# Fitting a nanobody to a chagasin-domain protein

Acidic side chains are costly to take out of water unless they find polar partners, while aromatic rings and aliphatic groups favor being covered. A binder must handle both at this site on the proteinase inhibitor I42 chagasin domain-containing protein from Dyadobacter, where loops mix aspartates with valine, tyrosine and tryptophan beside a strand.

Target sequence: MKILIVVFGLLAWIGCHDESKDINLEIYEAEATWTNMLAVDGCSWHFSVASGDSTVSLLPDEASKVKIEKELGKSEDYYSFTKVRLKYSLTGAKATVPCGWGATGTFDEIKIVEIKKQ

Starting nanobody (VHH): EVQLVESGGGVVQPGGSLRLSCAASGFTGYFPGSYWYRQAAGIERELIASITDSGRTRYADSVKGRFTISRDNSENTMYLQMNSLRAEDTGLYYCVKLEAEDDGTRYGLKDKHWGQGTLVTVSS

Folding the sequences together gives this model.
Amino acid sequence: MKILIVVFGLLAWIGCHDESKDINLEIYEAEATWTNMLAVDGCSWHFSVASGDSTVSLLPDEASKVKIEKELGKSEDYYSFTKVRLKYSLTGAKATVPCGWGATGTFDEIKIVEIKKQ
Amino acid sequence: EVQLVESGGGVVQPGGSLRLSCAASGFTGYFPGSYWYRQAAGIERELIASITDSGRTRYADSVKGRFTISRDNSENTMYLQMNSLRAEDTGLYYCVKLEAEDDGTRYGLKDKHWGQGTLVTVSS
Repeated sequence: MKILIVVFGLLAWIGCHDESKDINLEIYEAEATWTNMLAVDGCSWHFSVASGDSTVSLLPDEASKVKIEKELGKSEDYYSFTKVRLKYSLTGAKATVPCGWGATGTFDEIKIVEIKKQ
Repeated sequence: EVQLVESGGGVVQPGGSLRLSCAASGFTGYFPGSYWYRQAAGIERELIASITDSGRTRYADSVKGRFTISRDNSENTMYLQMNSLRAEDTGLYYCVKLEAEDDGTRYGLKDKHWGQGTLVTVSS
């Protein structure tokens, strides 16, 4: 399966600041895969996003889990891949996720603005 | 239908070796992971070894260094080589394979398939 991954970084130049909704909030938009690979010695639920020639894993903050559940439903699968389009910002924190054979993954935490199933 | 048939179990003395086989048939999908579990009397099933489609292997601490999981994709057969067997290795050994499918919007588990098990008895 070919995953068409578009990483879209917006550079916003702050020239004149008039309100708190100004461009200093970085919102990323990307194709991603809501992924559970626990069954195959990978990590439980995380977003997988292409970044150049590699793949980045991202973890939702607690509030964002509500948005995921609303769009995608609940799932208890240990092997699952669902294509989504994400709009998100980085919280600046790291979060952890269980991985296979008792390991722990540590990845950047995100706040989801919008998630759509593809 | 998918079927898994284990073979190679038997009675062996401590320090001995056995090679278990798991033959799979009726597979029409993709199989991302395969496993060996064992169950001793009065104990819950224990995951002892895994092998992924990419060939990555993992082992429980209780068998690491003594057991080796492998597979032959051309024969759709999985193996467990068990060396330096101990009395605590006695139990019923199950092979397990995950089946995955793409349903157009999601790729994930279709089924988890279990064999009926093969008995390994290690006794002096």

All structures and binding outcomes here come from computation, with nothing measured at the bench. Numbering runs sequentially along each chain rather than by an antibody scheme, and residues belong to the binder unless marked as the target's.

At the start, CDR1 rests Pro32 against target Val40 and Tyr79. CDR2 pairs Arg56 and Arg58 with target Asp41, while Ser50 and framework Leu47 meet target Trp101. CDR3 makes backbone hydrogen bonds with target Tyr79 and Phe81. Each round applies two mutations to the running best.

## CDR2, CDR3 and the acidic loops

Round 1 introduces Y59F and L109I, which together are expected to help. In CDR3, Ile109 keeps leucine's backbone hydrogen bond to target Tyr79 and adds packing against target Asp77 and Tyr79. Position 59 in CDR2 only grazes target Trp101 either way, so the fit of the β-branched isoleucine is the likelier explanation, though it is not isolated. Both mutations carry forward.

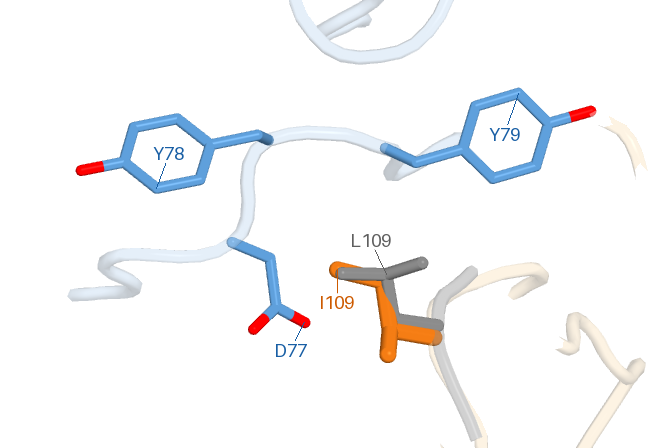
L109I beside target Asp77, Tyr78 and Tyr79, with the old side chain gray, the new one orange and target residues blue. Each close-up shows one of several predicted models, with close polar atoms joined by dashes; the text follows the consensus of the predictions, so the two can differ.

In round 2, R58Y with I109T is predicted to be strongly deleterious. Arg58 forms a salt bridge with target Asp41 and lies against target Trp101. Tyrosine cannot supply that charge, and threonine offers less nonpolar surface than Ile109. The variant cannot be placed reliably on the target, so these reasons are inferred from the old contacts.

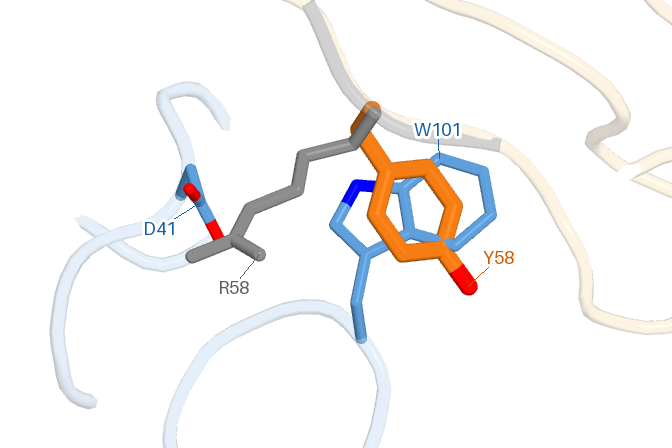
R58Y near target Asp41 and Trp101, overlaid on the earlier design's pose.

Round 3 tries T52W and F59V, and the result is expected to be a much weaker binder. Thr52 in CDR2 sits against target Val40, where a bulky indole may not fit. Phe59 has little contact to lose, although the variant's uncertain placement leaves the cause open.

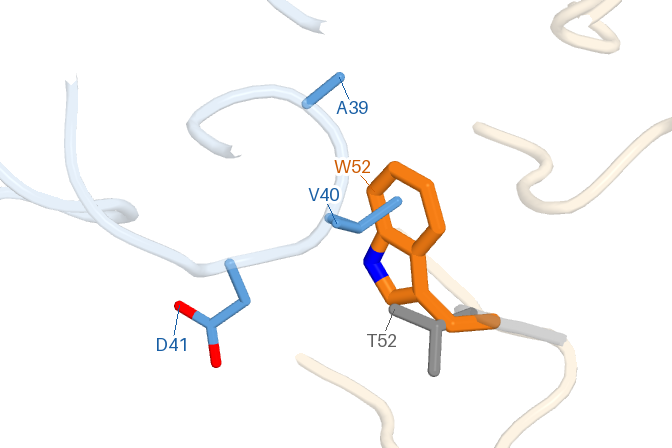
T52W superimposed on the earlier pose, with target Ala39, Val40 and Asp41.

R56W and A100D, in round 4, are predicted to destabilize the complex greatly. No dependable pose emerges, but the chemistry suggests why. Tryptophan cannot replace the salt bridge from Arg56 to target Asp41, and aspartate puts a charge where the methyl group of CDR3's Ala100 meets target Tyr79.

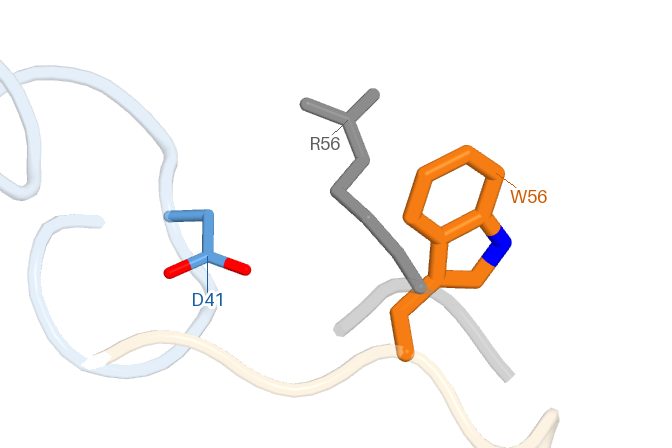
R56W beside target Asp41.

Round 5 combines R58M with I109M and is expected to hurt badly. Methionine resembles arginine's long stem but has no charge to offer target Asp41. At 109, its flexible chain may fit target Asp77 and Tyr79 less snugly than isoleucine does. The new contacts remain unresolved.

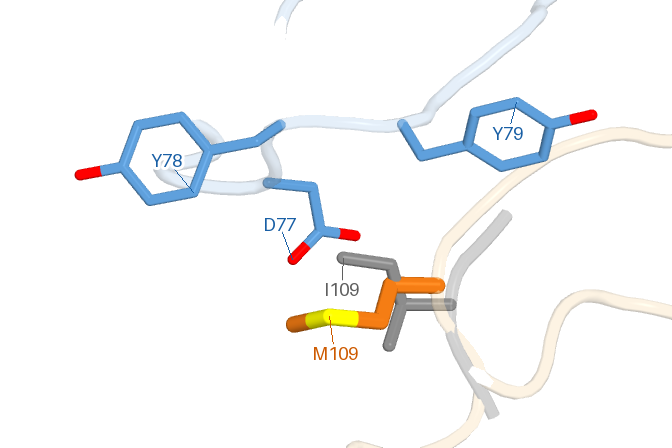
I109M laid onto the earlier pose beside target Asp77, Tyr78 and Tyr79.

Round 6 repeats I109M alongside R56I, a pair predicted to be very harmful. This time Arg56 gives up its charge next to target Asp41, and again no trustworthy pose results. Lost charge pairing could explain this round and the previous one, but so could their shared methionine. The round 1 design remains the running best.

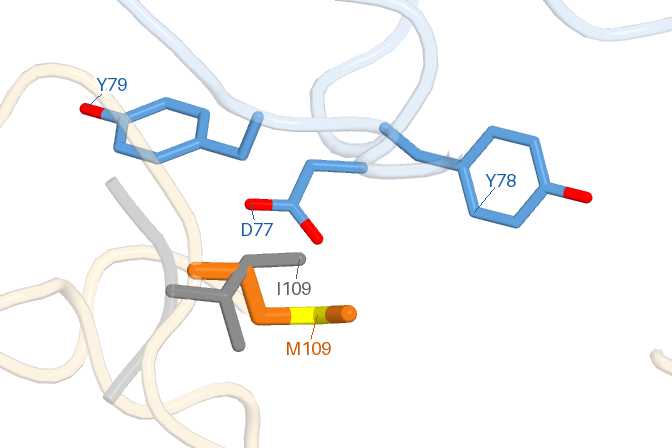
I109M from this variant, overlaid on the earlier pose with target Asp77, Tyr78 and Tyr79.

## CDR3 along the target strand

In round 7, T105W and Y107H are expected to give a far weaker binder. Tyr107 lies against target Tyr79 and Phe81 and shares a backbone hydrogen bond with the latter, while Thr105 just brushes target Thr82 and Lys117. With no reliable new pose, one inference is that the smaller, more polar histidine covers the rings poorly. Tryptophan may also crowd the edge of the site.

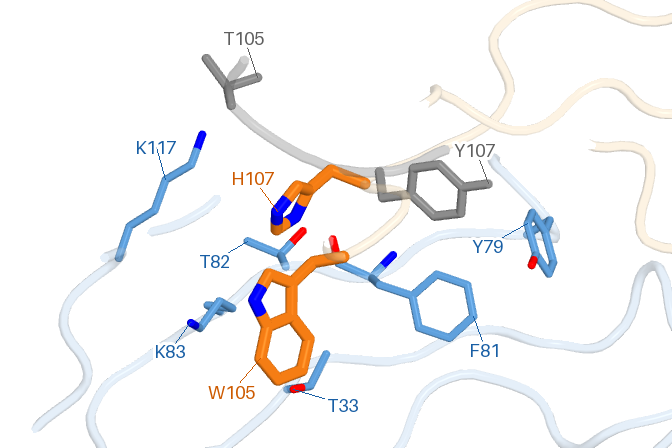
Y107H and T105W with nearby target residues, including Tyr79, Phe81, Thr82 and Lys117.

Round 8 makes L98N and R106S, predicted to be highly deleterious. Leu98 touches target Tyr79, and Arg106 forms a salt bridge to target Asp77, hydrogen-bonds to target Ser80 and leans on target Thr82. The variant's geometry is uncertain, but serine lacks arginine's reach and charge, and asparagine is probably a poorer neighbor for a ring.

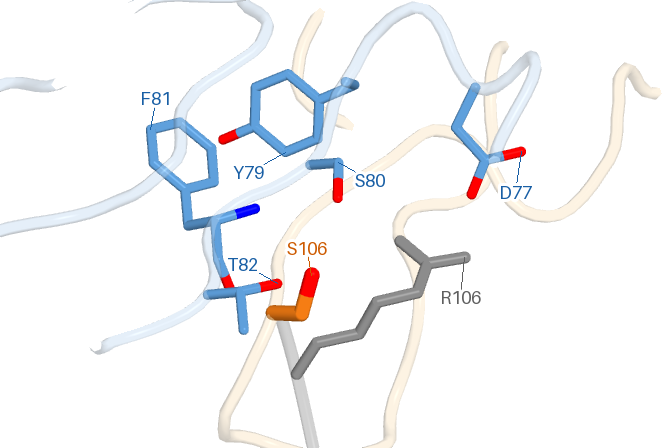
R106S on the earlier pose, among target Asp77, Tyr79, Ser80, Phe81 and Thr82.

F59L and A100F follow in round 9 and are expected to hurt severely. Phe59 is peripheral, whereas Ala100 already contacts target Tyr79 with only a methyl group. A phenyl ring may overfill that space, though there is no firm pose to confirm a clash.

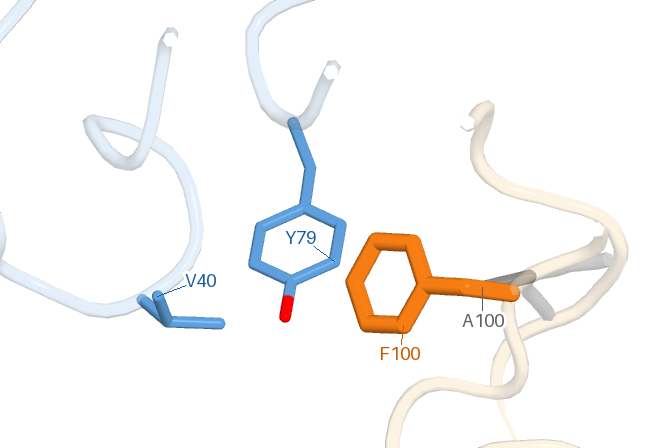
A100F beside target Val40 and Tyr79.

Round 10 pairs Y35V with Y107L and is predicted to destabilize the complex sharply. Tyr35 in CDR1 hydrogen-bonds to the backbone of target Ala39, which valine's side chain cannot do. Leucine also reshapes the surface facing target Tyr79 and Phe81. The new contacts are unclear and the effects inseparable, and the running best still dates from round 1.

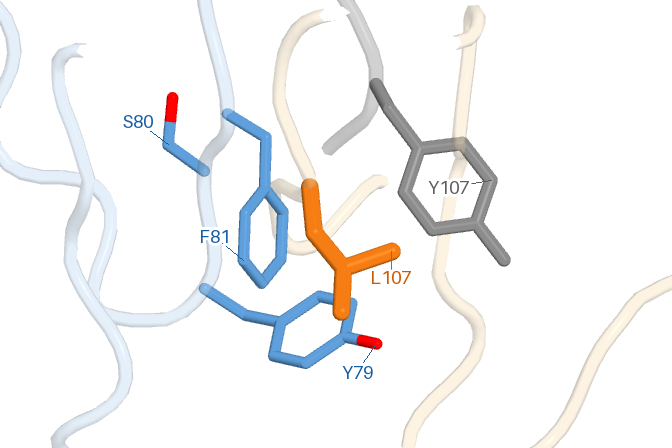
Y107L superimposed on the earlier pose, with target Tyr79, Ser80 and Phe81.

## CDR1 and its neighboring loops

Round 11 brings Y30G and F59D, predicted to be beneficial. Tyr30 in CDR1 only skims target Tyr79, and glycine makes no steady contact. Asp59, like phenylalanine before it, hardly reaches target Trp101. The contacts do not explain the gain. Both mutations join the running best.

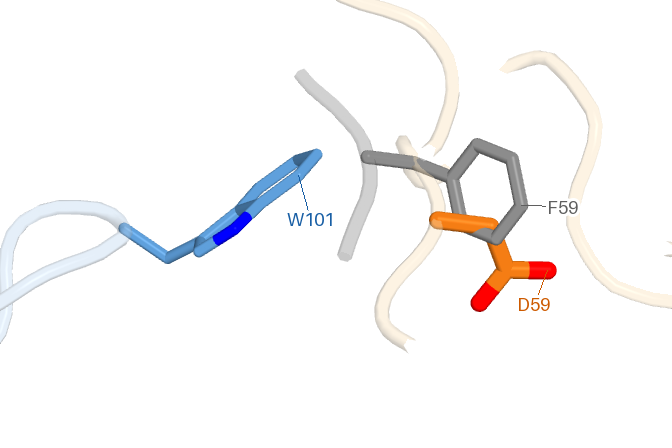
F59D near target Trp101.

Y35W with I109Y, in round 12, is predicted to be very harmful. Trp35 trades the hydrogen bond to target Ala39 for packing on target Ala39 and Val40 and a hydrogen bond to target Asp41. Ser50 also gains a bond to that aspartate, but Arg56 and Arg58 lose their salt bridges to it. Tyr109 retains the backbone bond while giving up isoleucine's packing on target Asp77, Tyr78 and Tyr79. The new contacts apparently fail to repay those they displace.

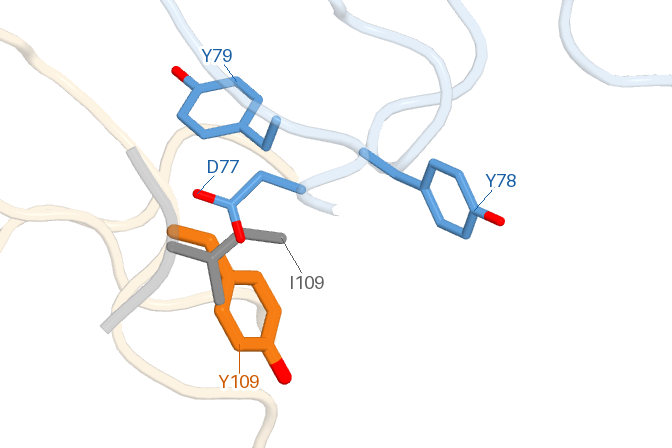
I109Y beside target Asp77, Tyr78 and Tyr79.

Round 13 tests R58Y with T105V, and a much weaker binder is expected. The variant has no convincing placement. Since Thr105 makes only glancing contact and valine is similar in size, suspicion falls on the loss of Arg58, whose charge and flat end suit target Asp41 and Trp101.

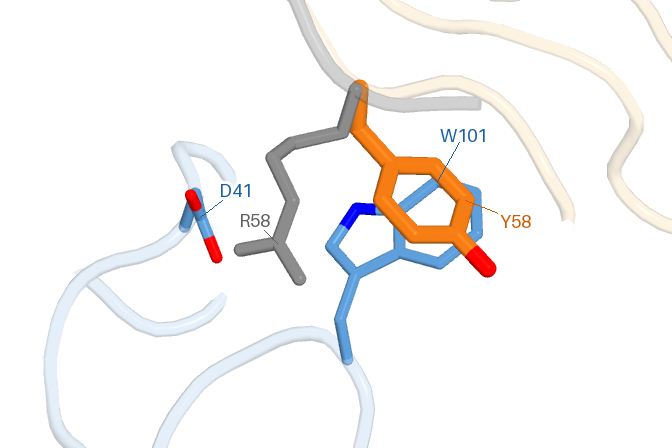
R58Y from this variant, laid onto the earlier pose with target Asp41 and Trp101.

In round 14, P32L and G33I are predicted to be strongly deleterious. Pro32 rests on target Tyr79, and Gly33 lightly touches target Val40. Proline restricts the backbone and glycine permits unusual turns, so replacing both may reshape CDR1 as well as crowd it, although the new arrangement is unresolved. The round 11 design stays the running best.

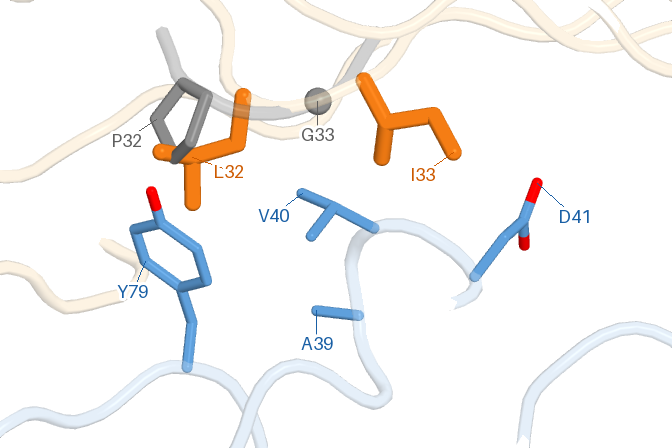
P32L and G33I with target Ala39, Val40, Asp41 and Tyr79.

## Around target Val40, Asp77 and Phe81

Round 15 applies T52W and G108S, which are expected to hurt considerably. Tryptophan again replaces the compact threonine against target Val40, and again the binder cannot be placed with confidence. Crowding would fit both attempts, though serine could also disturb CDR3 where Gly108 passes target Tyr79 and Ser80.

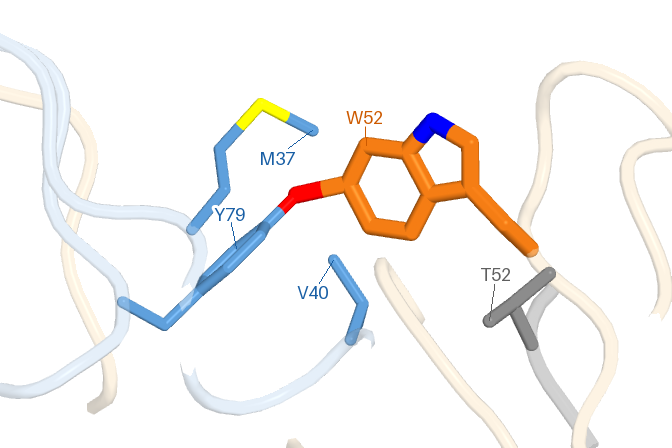
T52W with target Met37, Val40 and Tyr79.

R58L and R106H, in round 16, are predicted to destabilize the complex severely. These arginines pair with target Asp41 and Asp77, respectively. Leucine is uncharged and histidine is shorter and mostly neutral, so lost charge pairing is a plausible cause, though no reliable pose shows it. The running best is unchanged.

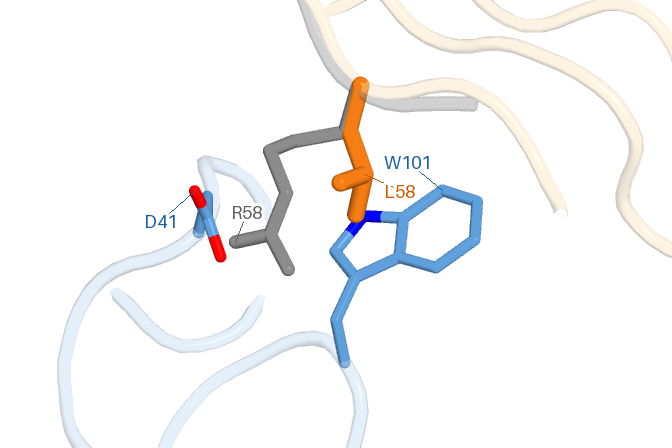
R58L overlaid on the earlier pose beside target Asp41 and Trp101.

Round 17 introduces G30I and Y107I, which are predicted to stabilize the complex. Ile30, like glycine, has no steady target contact. Ile107 preserves the packing on target Tyr79 and Phe81 and the backbone bond to the latter, so a ring appears unnecessary here. Elsewhere, Thr105 gains a hydrogen bond to target Lys117 while Ile109 loses its backbone bond to target Tyr79, suggesting that CDR3 settles differently. Neither mutation can take sole credit, and both are kept.

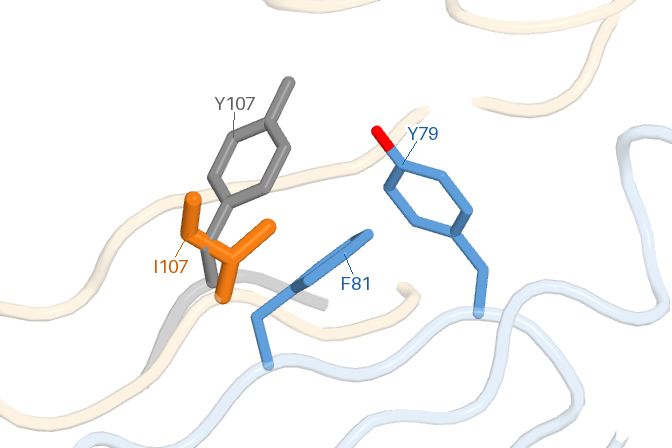
Y107I beside target Tyr79 and Phe81.

## The whole interface

The round 17 design is the overall best, carrying Y30I, Y59D, Y107I and L109I relative to the start. Its interface is modelled with confidence, and it is expected to be a far stronger binder than the starting nanobody.

Final sequence: EVQLVESGGGVVQPGGSLRLSCAASGFTGIFPGSYWYRQAAGIERELIASITDSGRTRDADSVKGRFTISRDNSENTMYLQMNSLRAEDTGLYYCVKLEAEDDGTRIGIKDKHWGQGTLVTVSS

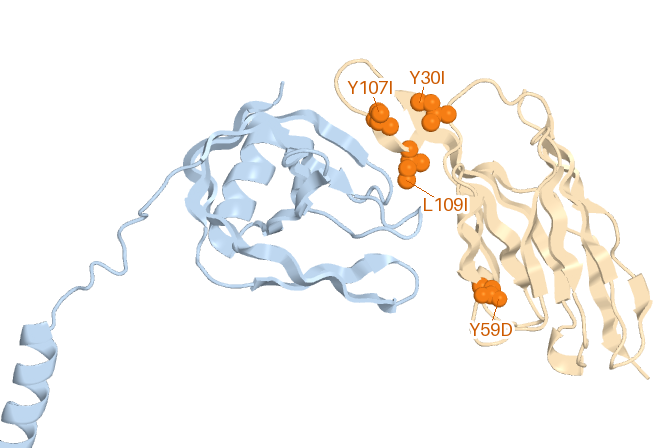
The final complex, with the target pale blue, the binder pale orange and side chains that differ from the start as orange spheres.

The predictions favor long, positively charged side chains facing the target's aspartates: Arg56 and Arg58 at target Asp41, and Arg106 at target Asp77. Every variant replacing one is predicted to bind far more weakly, though always with a second mutation present.

Around target Tyr79 and Phe81, they favor compact nonpolar packing from Pro32, Leu98, Ala100, Ile107 and Ile109. They also retain a small Thr52 against target Val40, Leu47 against target Trp101, and hydrogen bonds from Tyr35, Ser50 and Thr105 to target Ala39, Trp101 and Lys117, respectively. Positions 30 and 59 lie at the margin and accept very different side chains.

The changes to avoid, as far as these paired predictions show, are removing the arginines, adding large rings at 52, 100 or 109, putting polar groups into the packing around target Tyr79, and disturbing Pro32, Gly33 or Tyr35 in CDR1.